# Mutating a helical minibinder against a Dyadobacter STAS-like protein

The target is a STAS-like domain-containing protein from Dyadobacter. Its binding site combines loops, an arginine-bearing helix and a largely hydrophobic helical stretch near the C-terminus.

Target sequence: MNKLVIFDIIQSNTAAFQEEGERVFNLMADEVASGISFELSFEGIDMCSTLFLNASIGRLYRKFGQDKLSSLLNIGGISEQNKIIERAVARVIERALNPKPFQQIMDEVFETVQ

Starting binder, 63 residues: SLTPHQRAVIKIKGLLREFLRKIKEFLEENPDASEDEKIRFALEAEYVFMDKVDAVFDEEFNN

A model of the two together, with the target as the first chain:
């Protein structure tokens, strides 16, 4: 079993940037393409942005879907006390799998805010 | 009368303006803040914003 440790990939305890998320996505996509079960580990991560999560986990779910990822991807390394990261990950996955209601509303919200 | 969709849009627009105002005020009040301090503040504000957005979705669509 391969383990992708976000902290080791981005060399930071704060996963804030889209390009960092894209880098994590590319590594995960390689594992999925190989059919290898793997863990994405948040060990050492204190904070993460929606940009990072959407570019990594969200993009992965949109590309491959729940059925394929349920047997290959394991998300771990999140402290039991860090409910904020748990909630953020769950939110991103849910919205990647059922994007239309959320995306339609947010598109309208951003259209009218300068 | 407004639909759940329309109410959600209105409420979330207000939340977004509040979030952006908080960021603007932080930057104006802290011109010497390091990049790390700016990033951490933005992430904390984003968490609050997204939790409030989740609450709007629960209120309007899930009971």
């Amino acid at each position: 079993m391969n383990k992708l440790v976000i902290f080791d990939i981005i060399q930071s305890n704060t996963a804030a940037f889209q390009e960092e998320g894209e880098r994590v996505f590319n590594l995960m996509a390689d594992e999925v393409a190989s059919g290898i079960s793997f863990e994405l580990s948040f060990e050492g991560i204190d904070m993460c942005s929606t940009l990072f999560l959407n570019a990594s986990i969200g993009r992965l779910y949109r590309k491959f879907g729940q059925d394929k990822l349920s047997s290959l991807l394991n998300i771990g390394g999140i402290s039991e006390q860090n409910k904020i990261i748990e909630r953020a990950v769950a939110r991103v996955i849910e919205r990647a799998l059922n994007p239309k209601p959320f995306q339609q509303i947010m598109d309208e919200v951003f259209e009218t805010v300068q | 009368s407004l639909t759940p969709h329309q109410r959600a849009v209105i409420k979330i627009k207000g939340l977004l303006r509040e979030f952006l105002r908080k960021i603007k005020e932080f930057l104006e009040e802290n011109p010497d803040a390091s990049e790390d301090e700016k990033i951490r503040f933005a992430l904390e504000a984003e968490y609050v914003f997204m939790d409030k957005v989740d609450a709007v979705f629960d209120e309007e669509f899930n009971n």

The binder's first helix lies against target I105, M106, E108, V109 and F110. Its second runs from the loop around target M47, past I84, R87, R91 and R95, to F102. All structures and binding effects described here are computed, with none measured. Each step mutates the parent, meaning the best design so far, and mutations always refer to the binder.

## Step 1: K13R

K13, in the binder's first helix, rests against target V109. With arginine there, predicted binding is about the same. R13 keeps that contact and adds a hydrogen bond to the backbone of target E108, to no evident benefit. The parent keeps lysine.

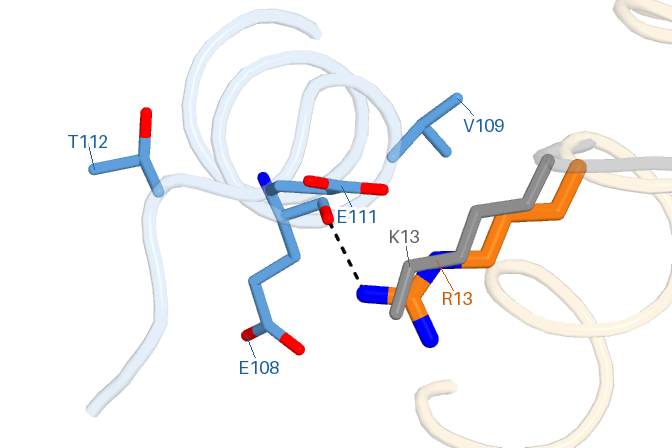
K13R beside target E108, V109, E111 and T112, with the old side chain gray, the new one orange and target residues blue. Only one of the repeated predictions is pictured each time, with dashes for its possible hydrogen bonds; the text goes by what most predictions agree on, which may be fewer bonds.

## Step 2: L43I/Y47L

In the second helix, L43 touches target M47 and S49, while Y47 touches target I84 and hydrogen-bonds to the backbone of target C48. Predicted binding is far stronger for the double mutant, which becomes the parent.

I43 keeps the old contacts and also reaches target A16. L47 stays against target I84 without the hydrogen bond, and binder E46 loses its packing and backbone hydrogen bond with target T50. The aliphatic pair may fit this surface well enough to outweigh those losses, but this step cannot divide the credit.

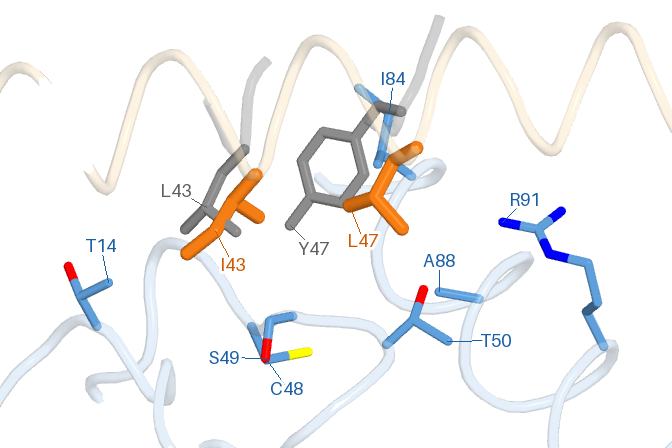
L43I/Y47L among target T14, C48, S49, T50, I84, A88 and R91.

## Step 3: K22R

K22 sits in the first helix and makes no lasting contact with the target. The mutant is level with the parent by the score and is not kept. Arginine finds no steady partner either, and the charge is unchanged.

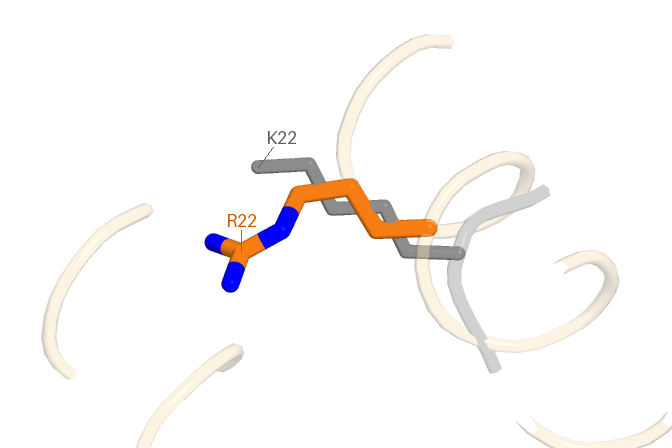
K22R, with no target residue near enough to draw.

## Step 4: H5Y/L47Q

H5, early in the first helix, lies against target I105 and E108 and hydrogen-bonds to the latter; binder L47 touches target I84. This pair is inferior by the score, so the parent stands.

Y5 retains the hydrogen bond and the contact with target I105, but not the packing against E108. Q47 still meets target I84 and hydrogen-bonds to target R91. Elsewhere, binder L16 gains target V109 and binder E46 regains target T50, while I43 loses target A16. A polar amide beside an isoleucine may be costly, though either mutation could be responsible.

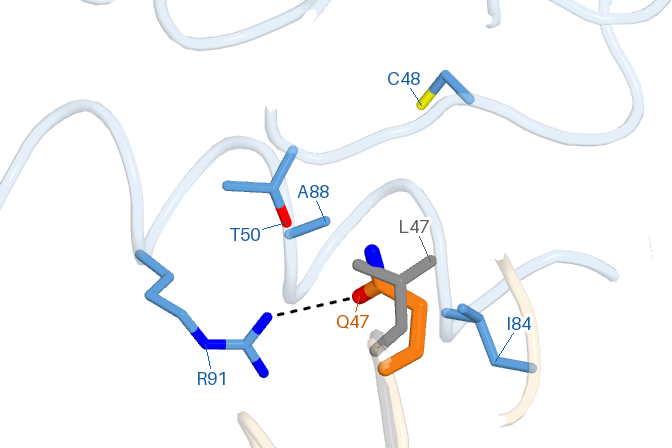
L47Q with target C48, T50, I84, A88 and R91.

## Step 5: I39V

I39, in the second helix, leans on target F17. Shortening it leaves predicted binding essentially unchanged. V39 only grazes target A16 and F17, which suggests that close packing here contributes little. Isoleucine stays.

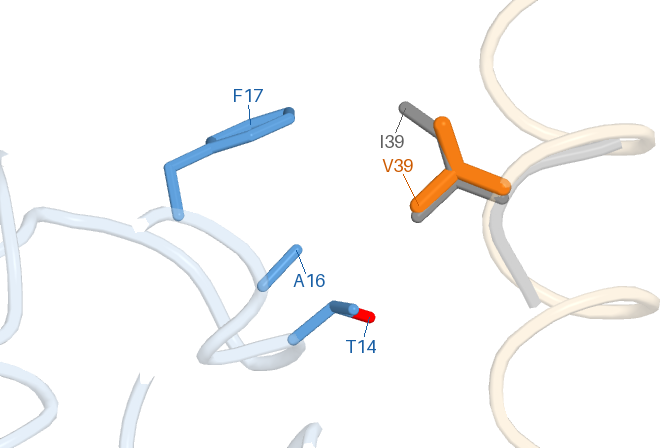
I39V near target T14, A16 and F17.

## Step 6: E44R

In the parent, second-helix E44 only brushes target M47. The charge reversal is superior by the score and is carried forward.

R44 settles against target M47. Its longer side chain may cover the methionine better, and a positive charge may suit a loop that carries target D46, although no new salt bridge appears.

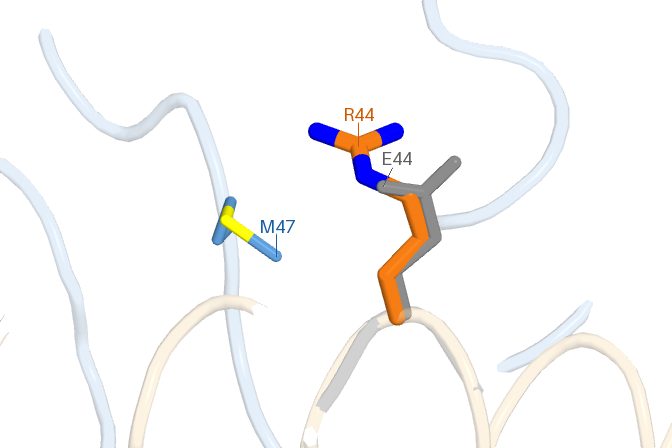
E44R next to target M47.

## Step 7: L47Y

Binder L47 contacts target I84, and this mutation restores the starting tyrosine. Predicted binding is weaker, so leucine remains.

Y47 touches target I84 and recovers its hydrogen bond to the target C48 backbone. Binder E46 regains its earlier contacts with target T50, and I43 picks up target C48. The added contacts do not explain the result; perhaps the bulky ring fits poorly, or its hydroxyl gives up water for too little return. This single change suggests that Y47L contributes to the gain in step 2.

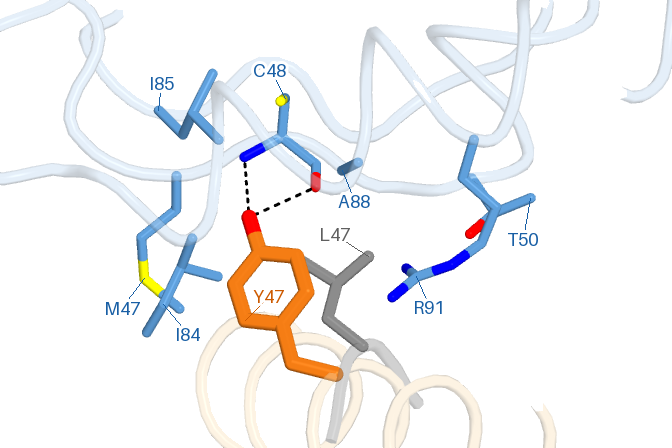
L47Y surrounded by target M47, C48, T50, I84, A88 and R91.

## Step 8: I12V/R40N

First-helix I12 sits against target M106 and V109. Second-helix R40 hydrogen-bonds to target T14, forms a salt bridge with target D46 and touches target M47. Shortening both gives a design that is inferior by the score and is dropped.

V12 keeps both partners, but N40 makes only glancing contact with target T14, and binder F61 loses target I105. Lost reach at position 40 is a plausible cause, though the smaller valine may also matter.

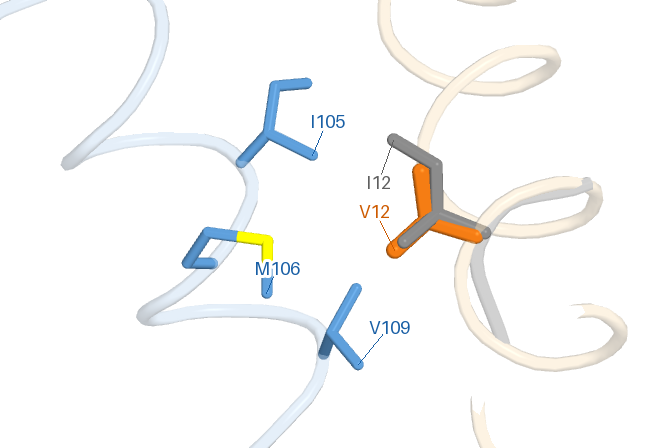
I12V facing target I105, M106 and V109.

## Step 9: R44Q/L47Y

Binder R44 lies on target M47, and binder L47 on target I84. Changing them together makes predicted binding weaker, and neither mutation is kept.

Q44 scarcely reaches target M47 and I84. Y47 again bonds to the target C48 backbone, with the same gains at binder I43 and E46 as in step 7. Tyrosine alone is already unfavorable, so the effect of glutamine is unresolved.

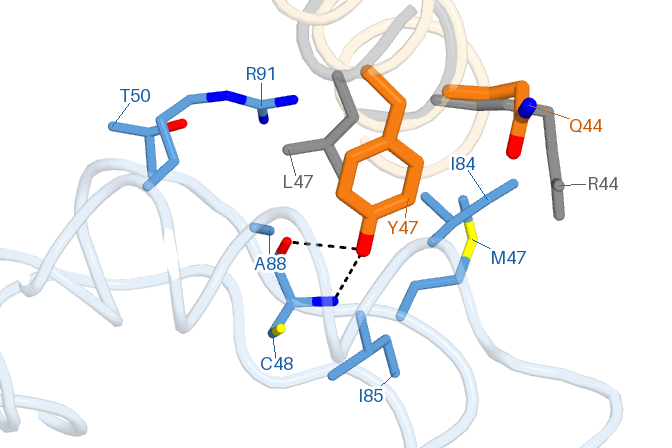
R44Q/L47Y with target M47, C48, T50, I84, A88 and R91.

## Step 10: I12L

Binder I12, against target M106 and V109, is exchanged for its isomer. The result is inferior by the score, and the parent keeps isoleucine.

L12 holds target V109 but loses M106, and binder H5 no longer packs against target E108. Since size and hydrophobicity hardly change, the position of the side chain's branch probably determines the fit.

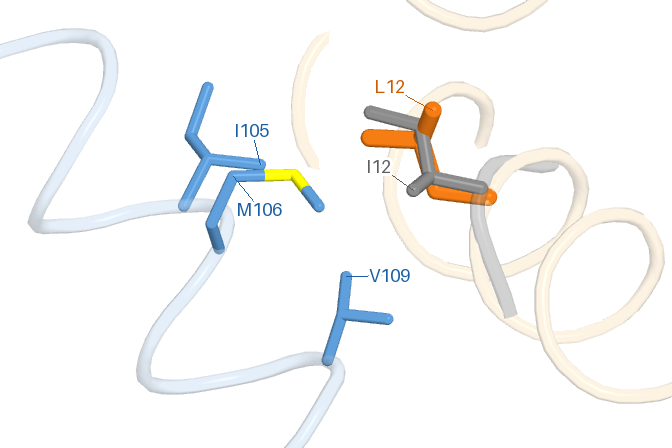
I12L beside target I105, M106 and V109.

## Step 11: L16T

L16, in the first helix, touches target F110 and V113. Predicted binding is about as strong with threonine, and the parent is retained.

T16 keeps only target F110, and binder R44 loses its packing on target M47. This edge of the site appears tolerant. The result also cautions against attributing the benefit of E44R entirely to the methionine contact.

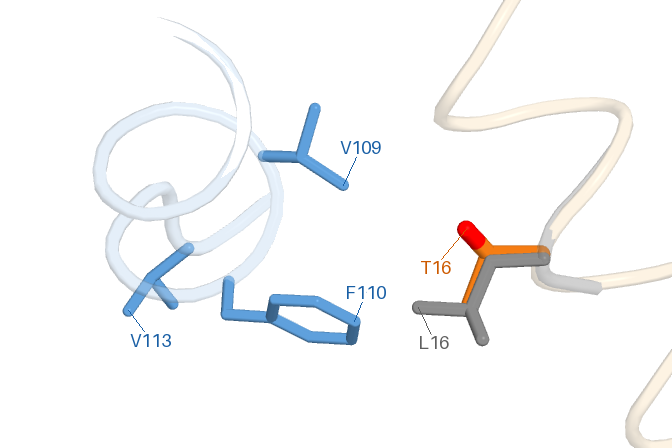
L16T near target V109, F110 and V113.

## Step 12: R40K

Binder R40 engages target T14, D46 and M47. By the score, lysine is neither superior nor inferior, so arginine stays.

K40 lies against target T14 and M47 without the hydrogen bond or salt bridge. Those polar links seem dispensable when a long, positive side chain still reaches the loops.

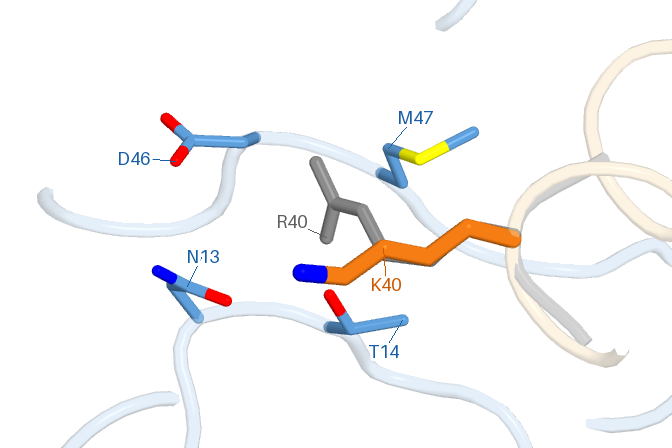
R40K among target N13, T14, D46 and M47.

## Step 13: R40K/L47Y

This step replaces both binder R40, which contacts target T14, D46 and M47, and binder L47, which contacts target I84. Predicted binding comes out weaker, and the pair is discarded.

K40 touches only target M47. Y47 bonds to the target C48 backbone and meets target I84 and A88, while binder I43 trades target A16 for C48. Given the single mutants in steps 7 and 12, tyrosine is the likelier cause.

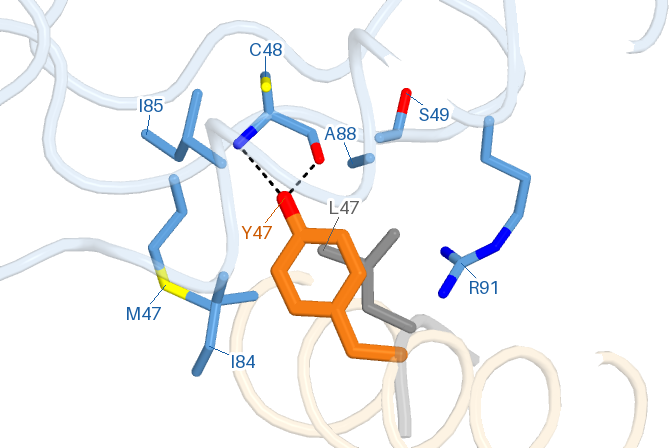
L47Y with target M47, C48, S49, I84, A88 and R91.

## Step 14: I43N

Binder I43 nestles against target A16, M47 and S49. Asparagine is inferior by the score and is not adopted.

N43 keeps target M47 and S49 but loses A16, and binder R40 comes off target M47. A polar amide is probably a poor substitute for branched hydrocarbon between the alanine and methionine.

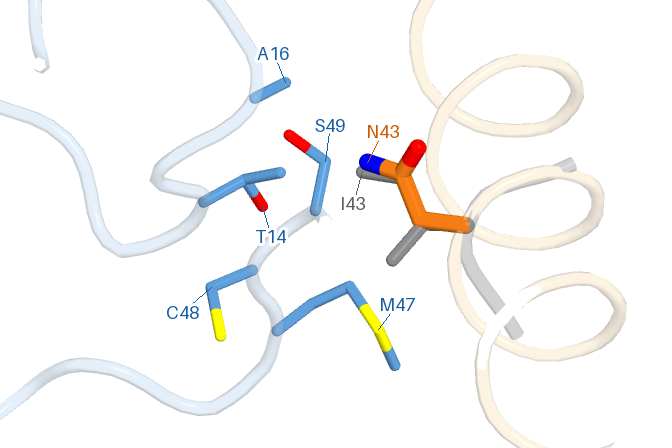
I43N among target T14, A16, M47, C48 and S49.

## Step 15: D54Y

D54, in the second helix, forms salt bridges with target R91 and R95. With tyrosine, predicted binding is far weaker, so aspartate stays.

Y54 lies against target R91, R95 and F102 and hydrogen-bonds to R95, but it carries no charge. Binder D51 also loses its salt bridge to target R91, and binder M50 its packing there. New contacts from binder R40, I43 and E46 to target N13, C48 and T50, respectively, do not compensate. The likely cost is disruption of the charge network around the target's arginines.

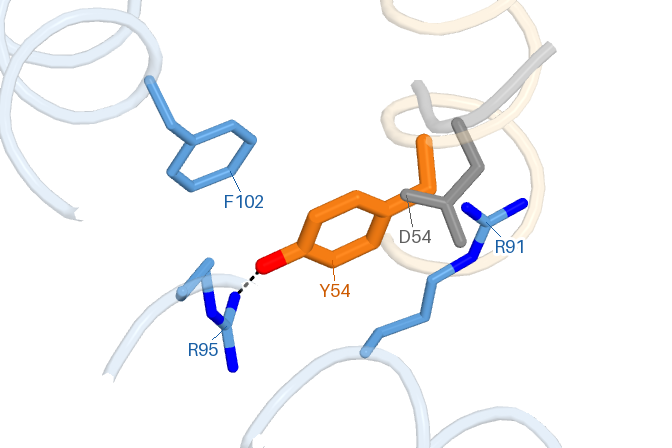
D54Y against target R91, R95 and F102.

## Step 16: M50Q

Binder M50, one helical turn from D54, rests on target R91 and F102. Glutamine makes predicted binding stronger, and this design becomes the parent.

Q50 gives up target F102, stays against R91 and adds a hydrogen bond to target R95. An amide of similar length probably suits these charged neighbors better than methionine does.

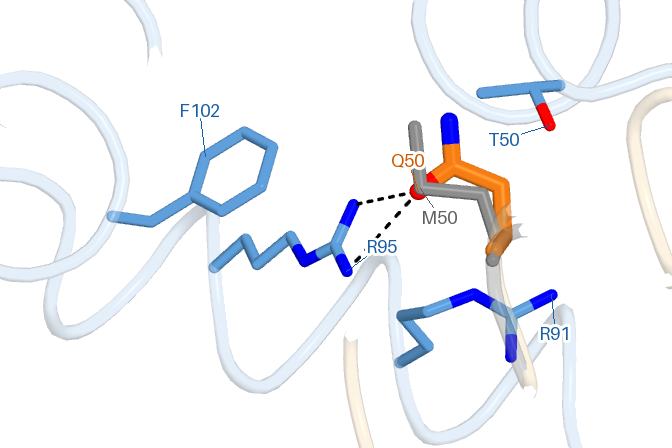
M50Q with target T50, R91, R95 and F102.

## The resulting design: L43I/E44R/Y47L/M50Q

The best design overall comes from step 16. Its predicted binding is far stronger than the starting binder's, and its interface is modelled with confidence.

Final sequence: SLTPHQRAVIKIKGLLREFLRKIKEFLEENPDASEDEKIRFAIRAELVFQDKVDAVFDEEFNN

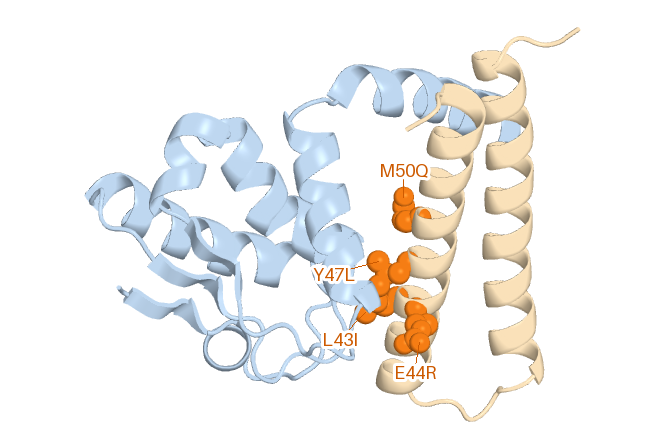
The whole final complex, with the target pale blue, the binder pale orange and side chains that differ from the start as orange spheres.

## What this target wants from a binder

Opposite target R87, R91 and R95, the predictions favor acidic and polar side chains: D54 for salt bridges and Q50 as a hydrogen-bond acceptor. Binder D51 joins this network but is never mutated. Toward the loops and target I84, they favor aliphatic residues, I43 and L47, flanked by arginine at 44 and either arginine or lysine at 40.

Against the target's C-terminal stretch, they favor isoleucine at binder position 12, spanning target M106 and V109. Binder H5, V9, F57 and F61 also cover this stretch, though their individual contributions are untested. Binder positions 13, 16, 22 and 39 tolerate the substitutions tried.

The predictions argue most strongly against replacing D54 with tyrosine, and also against tyrosine at 47, asparagine at 43 and leucine at 12. Extra contacts alone are a poor guide here: stronger predicted binding seems to depend on matching each side chain's shape and polarity to the patch it faces.